Our target is an archaeal transcriptional regulator of the Lrp/AsnC family, or possibly one domain of it. The site spans a helix, a loop and the neighbouring strands, and our binder is a nanobody.

Target sequence: MVVGYILIKTEAAKEHSVYERLKHIEEVVEVHALFGEYDFIVKLEAEDFNKLGEIVVDKIRAIDGVKDTETLTGPDTLSF

Starting nanobody: EVQLQASGGGLVQAGGSLRLSCAASGRTSRIAYTAWFRQAPGKEREFVTAIRWSDGSTSYTDSVKGRFTISRDNAKNTVYLEMNSLKPEDTAVYYCATKRVDTNLPIVEPSDYDYWGQGTQVTVSS

The predicted pose of the binder on its target:
């Protein structure tokens, strides 16, 4: 399992409809509204990084009203 | 998938107390919130209270604040609703429900909840 964080920019007036679609994606575990350039940040859990990329393209970027996304990932076992 | 079993309902006089339980089984690691909703005869299902599993934070509808307390037992995957100072207006079928997606957005809409228990009847006589 790998984790990705996806920043989502929506078209004006599409925020609610995009949220309604996001919460039904199986791999989505968090959806938070943001102020600023992006409207949402989403936490995804996926089998591997290839599957994560497929979810972003096929399930998130395909939502009507999603204008742009930025994918942020990190290693599974990061210690500080 | 999550299966939920709600229990603890009954008949009680006004001013009395009841404790409801909601036991979860199945894929319980995917629960972000457990909530109680209630439905009185002829009314829509309404939000009562919820607890966030990650940090234990709670929320309550105004009409139950100070009288109802939601709590959790992580080891048993069970959430409790302590109902004190019960009023006839609290009479309803009480449902527990779980929400998979954690969020900073409102959590009071029934349509946001993924799995539902069977209801347990609470009747408060005057």
């Amino acid at each position: 399992m790998v984790v990705g964080y996806i920043l989502i920019k929506t078209e004006a007036a599409k925020e609610h409809s995009v949220y309604e679609r996001l919460k039904h994606i199986e791999e989505v575990v968090e959806v938070h509204a943001l102020f600023g350039e992006y409207d949402f940040i989403v936490k995804l859990e996926a089998e591997d990084f290839n599957k994560l990329g497929e979810i972003v393209v096929d399930k998130i970027r395909a939502i009507d009203g999603v204008k742009d996304t930025e994918t942020l990932t990190g290693p599974d076992t990061l210690s500080f | 998938e999550v299966q939920l079993q709600a229990s603890g309902g009954g008949l009680v006089q006004a001013g009395g107390s009841l404790r409801l339980s909601c036991a979860a089984s199945g894929r319980t690691s995917r629960i972000a919130y457990t909530a109680w909703f209630r439905q009185a005869p002829g009314k829509e299902r309404e939000f009562v209270t919820a607890i966030r599993w990650s940090d234990g934070s709670t929320s309550y509808t105004d009409s139950v604040k100070g009288r109802f307390t939601i709590s959790r037992d992580n080891a048993k995957n069970t959430v409790y609703l302590e109902m004190n100072s019960l009023k006839p207006e609290d009479t309803a079928v009480y449902y527990c429900a779980t929400k998979r997606v954690d969020t900073n957005l409102p959590i009071v809409e029934p349509s946001d909840y993924d799995y539902w228990g069977q209801g347990t009847q609470v009747t408060v006589s005057s």

We number each chain sequentially, without an antibody scheme. Every structure and binding effect here is inferred by computation, not observed.

At the outset, the binder's CDR1 reaches target Glu26, while CDR3 runs along target Val29 to Ala33 and meets the helix at Tyr19 and Lys23. Each round mutates the binder's best design so far, which we call the reference.

## Round 1: positions 27 and 104

The binder is altered by p.Arg27Thr + p.Asn104Gln, and its predicted grip loosens sharply. Arg27 had a salt bridge with target Glu26, and Asn104 hydrogen-bonded to target His32 and Ala33. Threonine lacks the charge and glutamine lengthens the amide's reach, but without a reliable pose we cannot apportion blame.

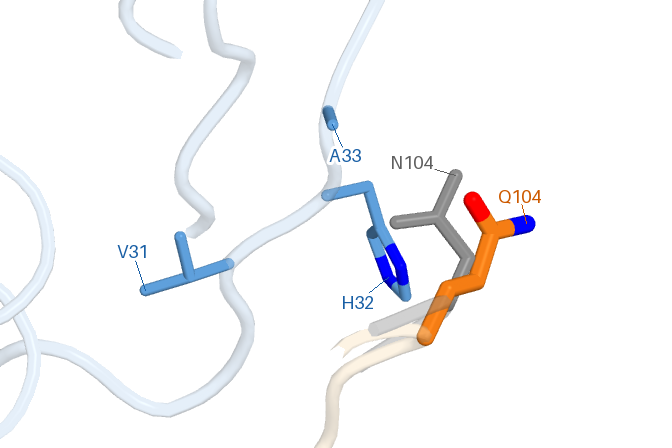
Here is p.Asn104Gln beside target Val31, His32 and Ala33, with the old side chain gray, the new orange and the target blue. Throughout, dashed lines are the polar contacts of just the one model drawn; the text counts only contacts that most of the models share.

## Round 2: positions 30 and 103

For p.Arg30Tyr + p.Thr103Ile, the model expects binding to fall steeply. It cannot place this variant with confidence. Tyrosine cannot replace Arg30's salt bridge to target Glu26, and isoleucine lacks the hydroxyl Thr103 offered the backbone of target Val31.

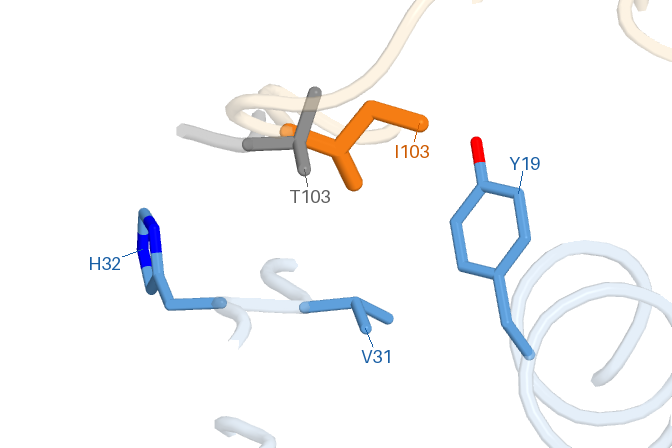
We see p.Thr103Ile near target Tyr19, Val31 and His32.

## Round 3: positions 101 and 102

Grafting p.Val101Ile + p.Asp102Gln onto the reference improves its predicted grip, and we keep both. Isoleucine touches target Lys23, Glu30 and Val31, as valine did. Gln102 retains the backbone-to-backbone bonds with target Val29 and Val31, and rests against Glu30, where aspartate put two negative charges together. Relieving that repulsion plausibly helps.

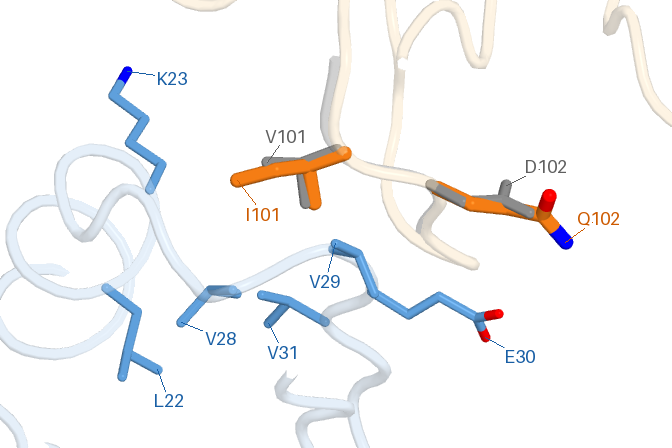
This is p.Val101Ile + p.Asp102Gln beside target Lys23 and Val28 through Val31.

## Round 4: positions 30, 102 and 103

Per the model, p.Arg30Pro + p.Gln102Glu + p.Thr103Val probably lowers affinity a great deal. Proline gives up Arg30's bonds to target Glu26. Glutamate keeps the backbone pairing but returns an acid to target Glu30's side. Valine leans on target Tyr19 and forfeits the hydrogen bond to Val31. Any of these could contribute.

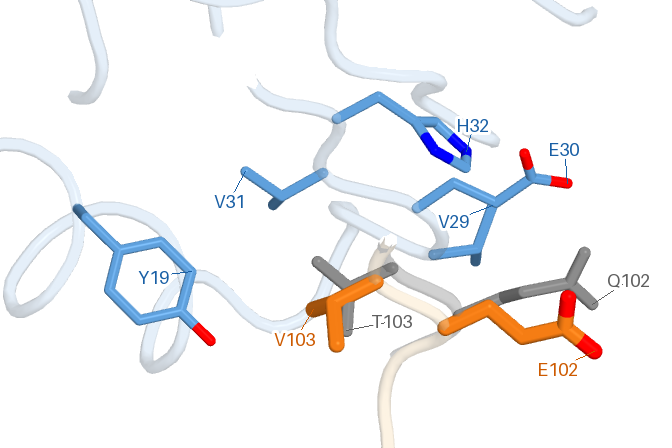
Target Tyr19 and Val29 through His32 surround p.Gln102Glu + p.Thr103Val.

## Round 5: positions 99, 110 and 114

Adding p.Lys99Ser + p.Pro110Glu + p.Asp114His should make binding tighter, so this becomes the reference. Lys99 only grazed target Tyr19, and neither Ser99 nor Glu110 makes lasting contact. His114, unlike the aspartate, hydrogen-bonds to the backbone of target Lys23. Binder Ser111 gains bonds to Glu20 and Lys23, while binder Arg100 loses two backbone bonds. Better anchoring on the helix may explain the gain.

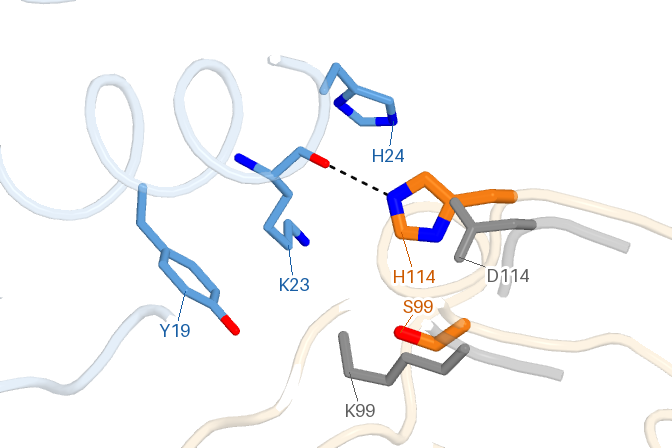
Here p.Asp114His + p.Lys99Ser appears with target Tyr19, Lys23 and His24.

## Round 6: positions 101 and 106

With p.Ile101Asp + p.Pro106Tyr, the predicted grip becomes far looser. No dependable pose emerges. Ile101 lay against target Val28 through Val31, where an acid would face greasy valines and Glu30. Pro106 merely brushed target Tyr19, but its ring may have shaped the loop.

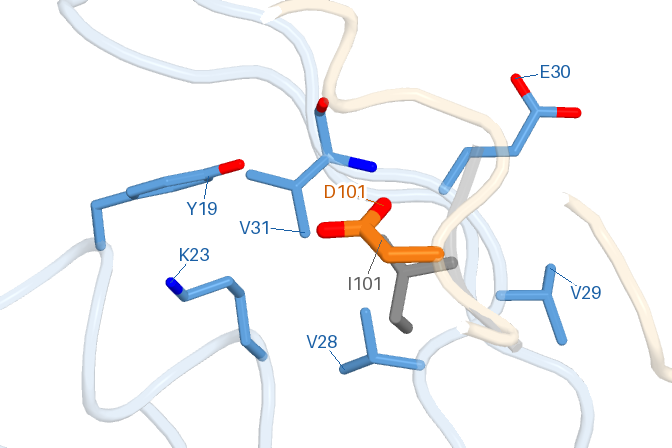
Laid onto the earlier design's pose, p.Ile101Asp is shown with target Tyr19, Lys23 and Val28 through Val31.

## Round 7: position 100

For p.Arg100Tyr, the model expects binding to fall. Arginine hydrogen-bonded to the backbone of target Ile25 and Glu26, whereas tyrosine only skims that loop. Binder Ile101 also loses contact with target Val29. A flexible, positive hydrogen-bond donor seems to suit this acidic loop better than a rigid ring.

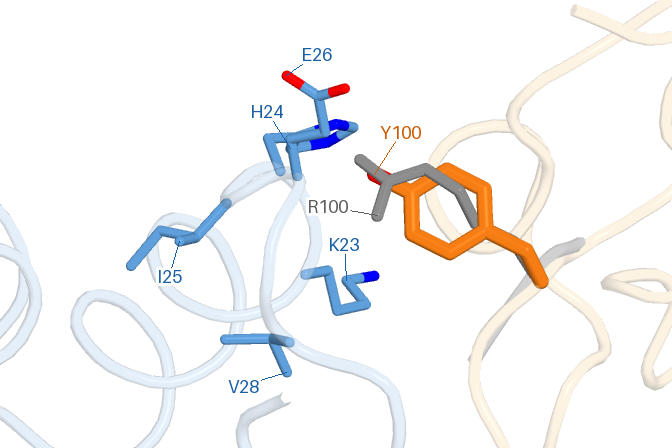
We see p.Arg100Tyr beside target Lys23 through Glu26 and Val28.

## Round 8: positions 105 and 106

Grafting on p.Leu105Asn + p.Pro106Leu greatly loosens the modelled grip. Leu105 nestled against target Tyr19 and Ala33, but polar asparagine scarcely reaches Ala33. Leu106 makes no lasting contact, and binder Thr103 loses its bond to target Val31. Lost hydrophobic packing, a shifted loop or both could be responsible.

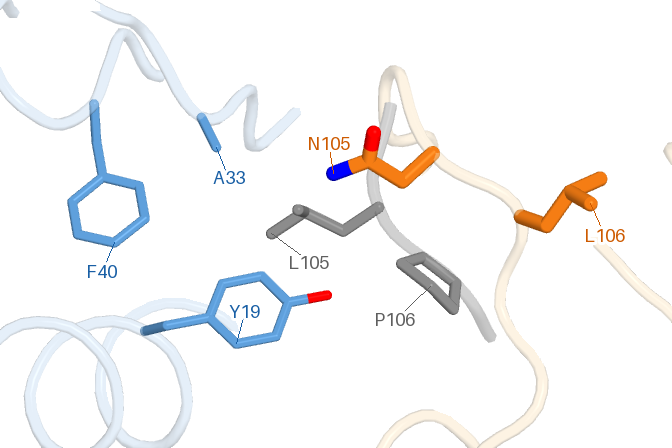
This is p.Leu105Asn + p.Pro106Leu near target Tyr19, Ala33 and Phe40.

## Round 9: positions 101, 103 and 111

Per the model, p.Ile101Ala + p.Thr103Ser + p.Ser111Val probably cuts affinity severely. Alanine retains only target Val29 from isoleucine's broad footprint. Val111 touches target Glu20 but loses serine's hydrogen bonds to Glu20 and Lys23. Ser103 preserves the bond to target Val31, so suspicion falls more on the other two.

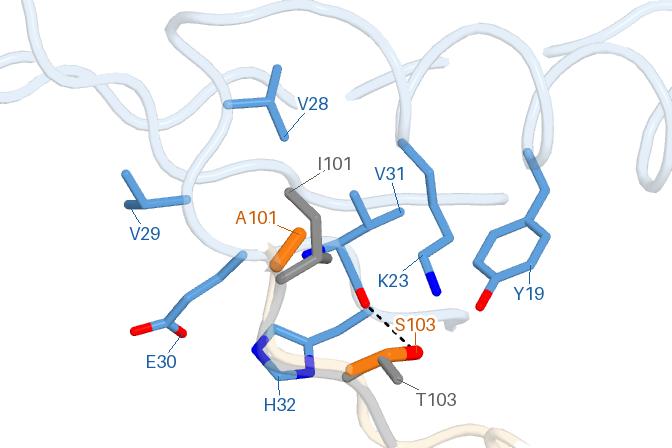
Target Tyr19, Lys23 and Val28 through His32 frame p.Ile101Ala + p.Thr103Ser.

## Round 10: positions 104, 106 and 111

Adding p.Asn104Ala + p.Pro106Val + p.Ser111Thr should make binding much weaker. Alanine removes the amide beside target His32 and Ala33, valine frees the backbone that proline constrained, and threonine adds bulk beside target Glu20 and Lys23. The pose is too uncertain to say which matters.

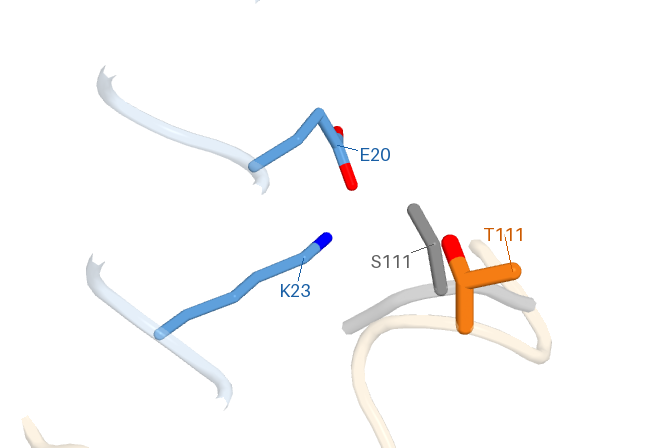
Here is p.Ser111Thr with target Glu20 and Lys23.

## Round 11: position 114

The binder is altered by p.His114Ala, and its predicted grip loosens. Alanine cannot make histidine's bond to the backbone of target Lys23. Binder Ile101 also slips off target Val28 and Val29, although binder Arg100 gains a bond to Val28. This single mutation suggests that the histidine itself contributes.

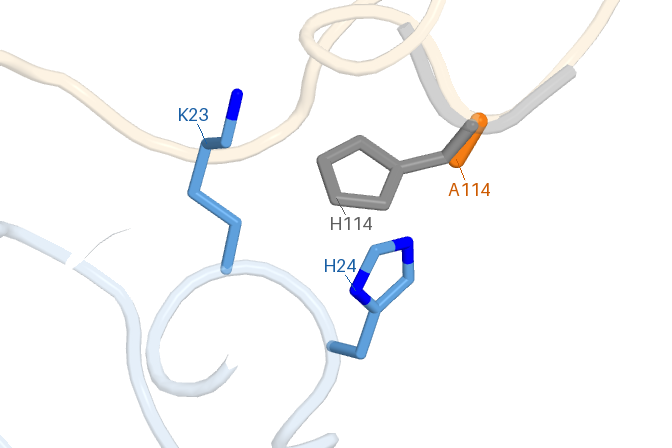
We see p.His114Ala next to target Lys23 and His24.

## Round 12: position 112

For p.Asp112Glu, the model expects binding to hold about level, and the reference stays. The longer acid keeps the salt bridge to target Lys23 and adds a hydrogen bond to Tyr19. It also approaches negatively charged Glu20, while binder Ser111 loses its side-chain bonds. Gains and losses apparently cancel.

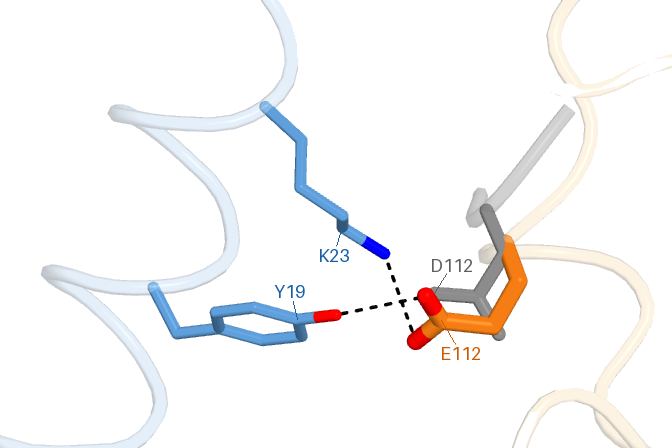
This is p.Asp112Glu beside target Tyr19 and Lys23.

## Round 13: position 101

Grafting p.Ile101Val onto the reference improves its predicted grip, and we carry it forward. The restored valine trades contacts with target Val28 and Val29 for Lys23, keeping Glu30 and Val31. Binder Thr103 gains a bond to target Tyr19, while binder Ser111 loses one to Lys23. Valine may simply fit better, which suggests that Gln102 drove the gain in round 3, though the background has since changed.

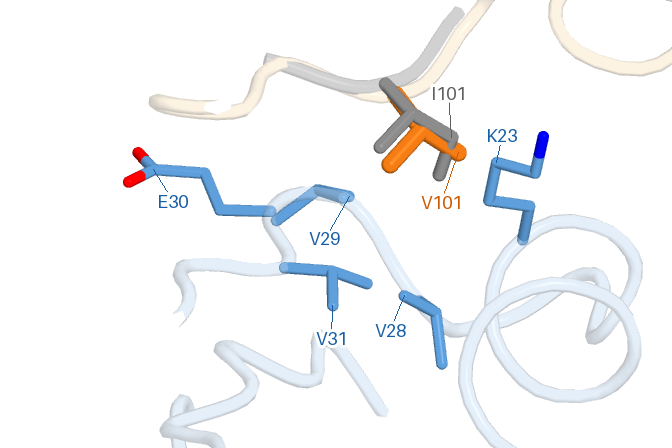
Target Lys23 and Val28 through Val31 surround p.Ile101Val.

## Round 14: positions 112 and 114

Per the model, p.Asp112Ser + p.His114Leu probably lowers affinity. Serine reduces the salt bridge with target Lys23 to a hydrogen bond. Leucine rests on target His24 but gives up histidine's bond to Lys23, and binder Ser111 loses its backbone bond there too. A weaker hold around that lysine is the likely cost.

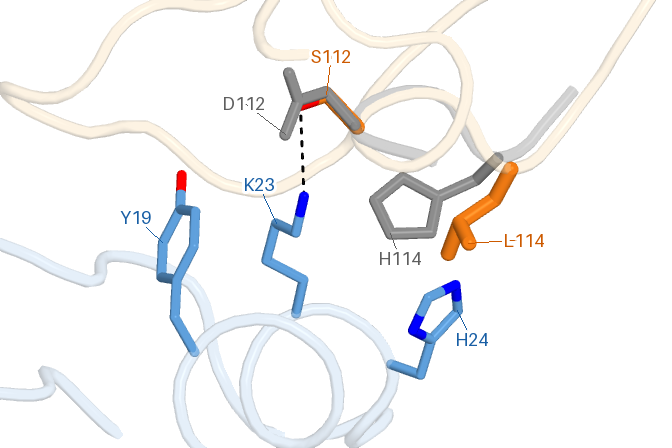
Here p.Asp112Ser + p.His114Leu appears with target Tyr19, Lys23 and His24.

## Round 15: position 105

Adding p.Leu105Phe should make binding weaker. The ring keeps leucine's contacts with target Tyr19 and Ala33 and even reaches Phe40. Elsewhere, binder Arg100 loses its salt bridge with target Glu26, although it and binder Ser111 each gain a hydrogen bond. Perhaps the extra bulk displaces CDR3.

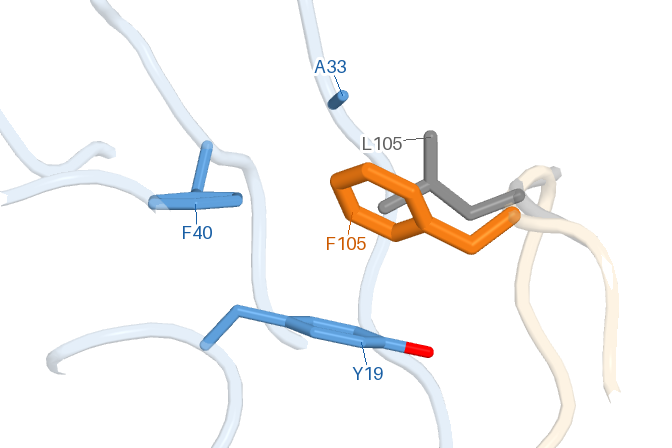
We see p.Leu105Phe among target Tyr19, Ala33 and Phe40.

## Round 16: positions 101 and 104

With p.Val101Thr + p.Asn104Tyr, the predicted grip loosens drastically. The model finds no convincing pose. Threonine brings a hydroxyl to where valine lay against target Lys23, Glu30 and Val31, and tyrosine replaces the compact amide at target His32 and Ala33. Either could disturb the fit.

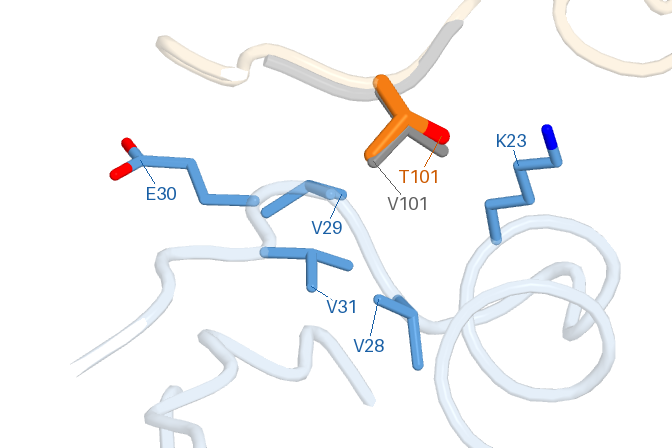
This is p.Val101Thr near target Lys23 and Val28 through Val31.

## Round 17: position 34

For p.Thr34Met, the model expects binding to stay about the same, and we keep threonine. Neither side chain at this CDR1 position makes lasting contact with the target. Binder Arg100 gains a backbone bond to target Ile25, with no evident benefit.

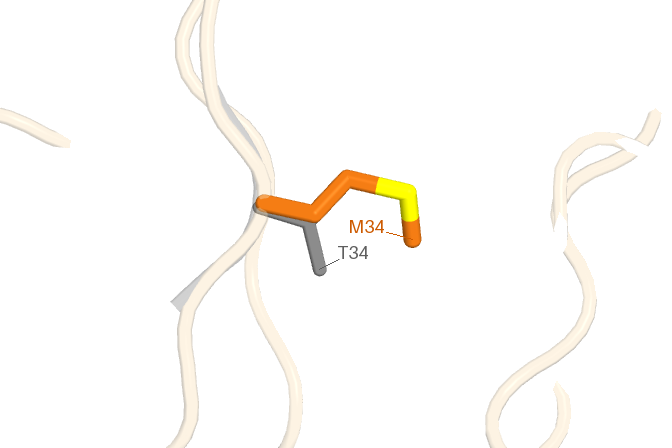
Here is p.Thr34Met, with no target residue close enough to draw.

## What the target wants

The best design is the reference from round 13, carrying p.Lys99Ser + p.Asp102Gln + p.Pro110Glu + p.Asp114His. Its interface is confidently modelled, and it is predicted to bind far better than the start.

Final nanobody: EVQLQASGGGLVQAGGSLRLSCAASGRTSRIAYTAWFRQAPGKEREFVTAIRWSDGSTSYTDSVKGRFTISRDNAKNTVYLEMNSLKPEDTAVYYCATSRVQTNLPIVEESDYHYWGQGTQVTVSS

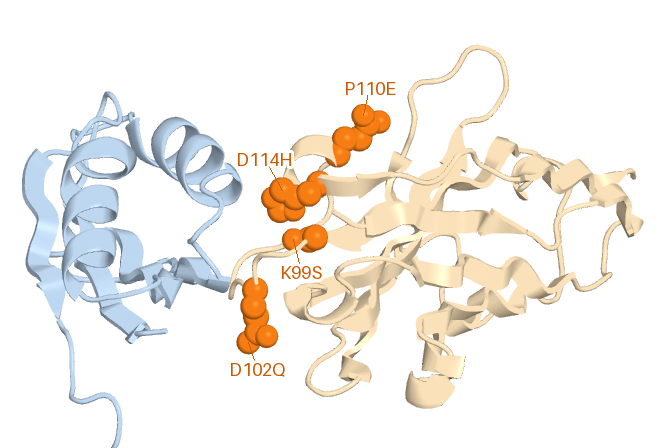
The whole final complex shows the target in pale blue and the binder in pale orange, with side chains that differ from the start as orange spheres.

The predictions favor a CDR3 that pairs its backbone with the target strand at Val29 and Val31. Along that stretch, the binder does best with a compact hydrophobic valine at 101, neutral glutamine at 102, hydrogen-bonding threonine and asparagine at 103 and 104, and leucine at 105 against target Tyr19 and Ala33.

On one side, binder arginines at 27, 30 and 100 meet target Glu26. On the other, binder Ser111, an acid at 112 and His114 hold the helix around target Lys23. Support for Arg27, Arg30, Thr103, Asn104, Pro106 and Ser111 is less direct, because they only changed alongside other residues.

The predictions argue against acids facing target Glu30, aromatic rings at binder positions 100 and 105, and giving up the polar bonds to target Lys23. As Phe105 illustrates, touching more of the target need not improve predicted binding.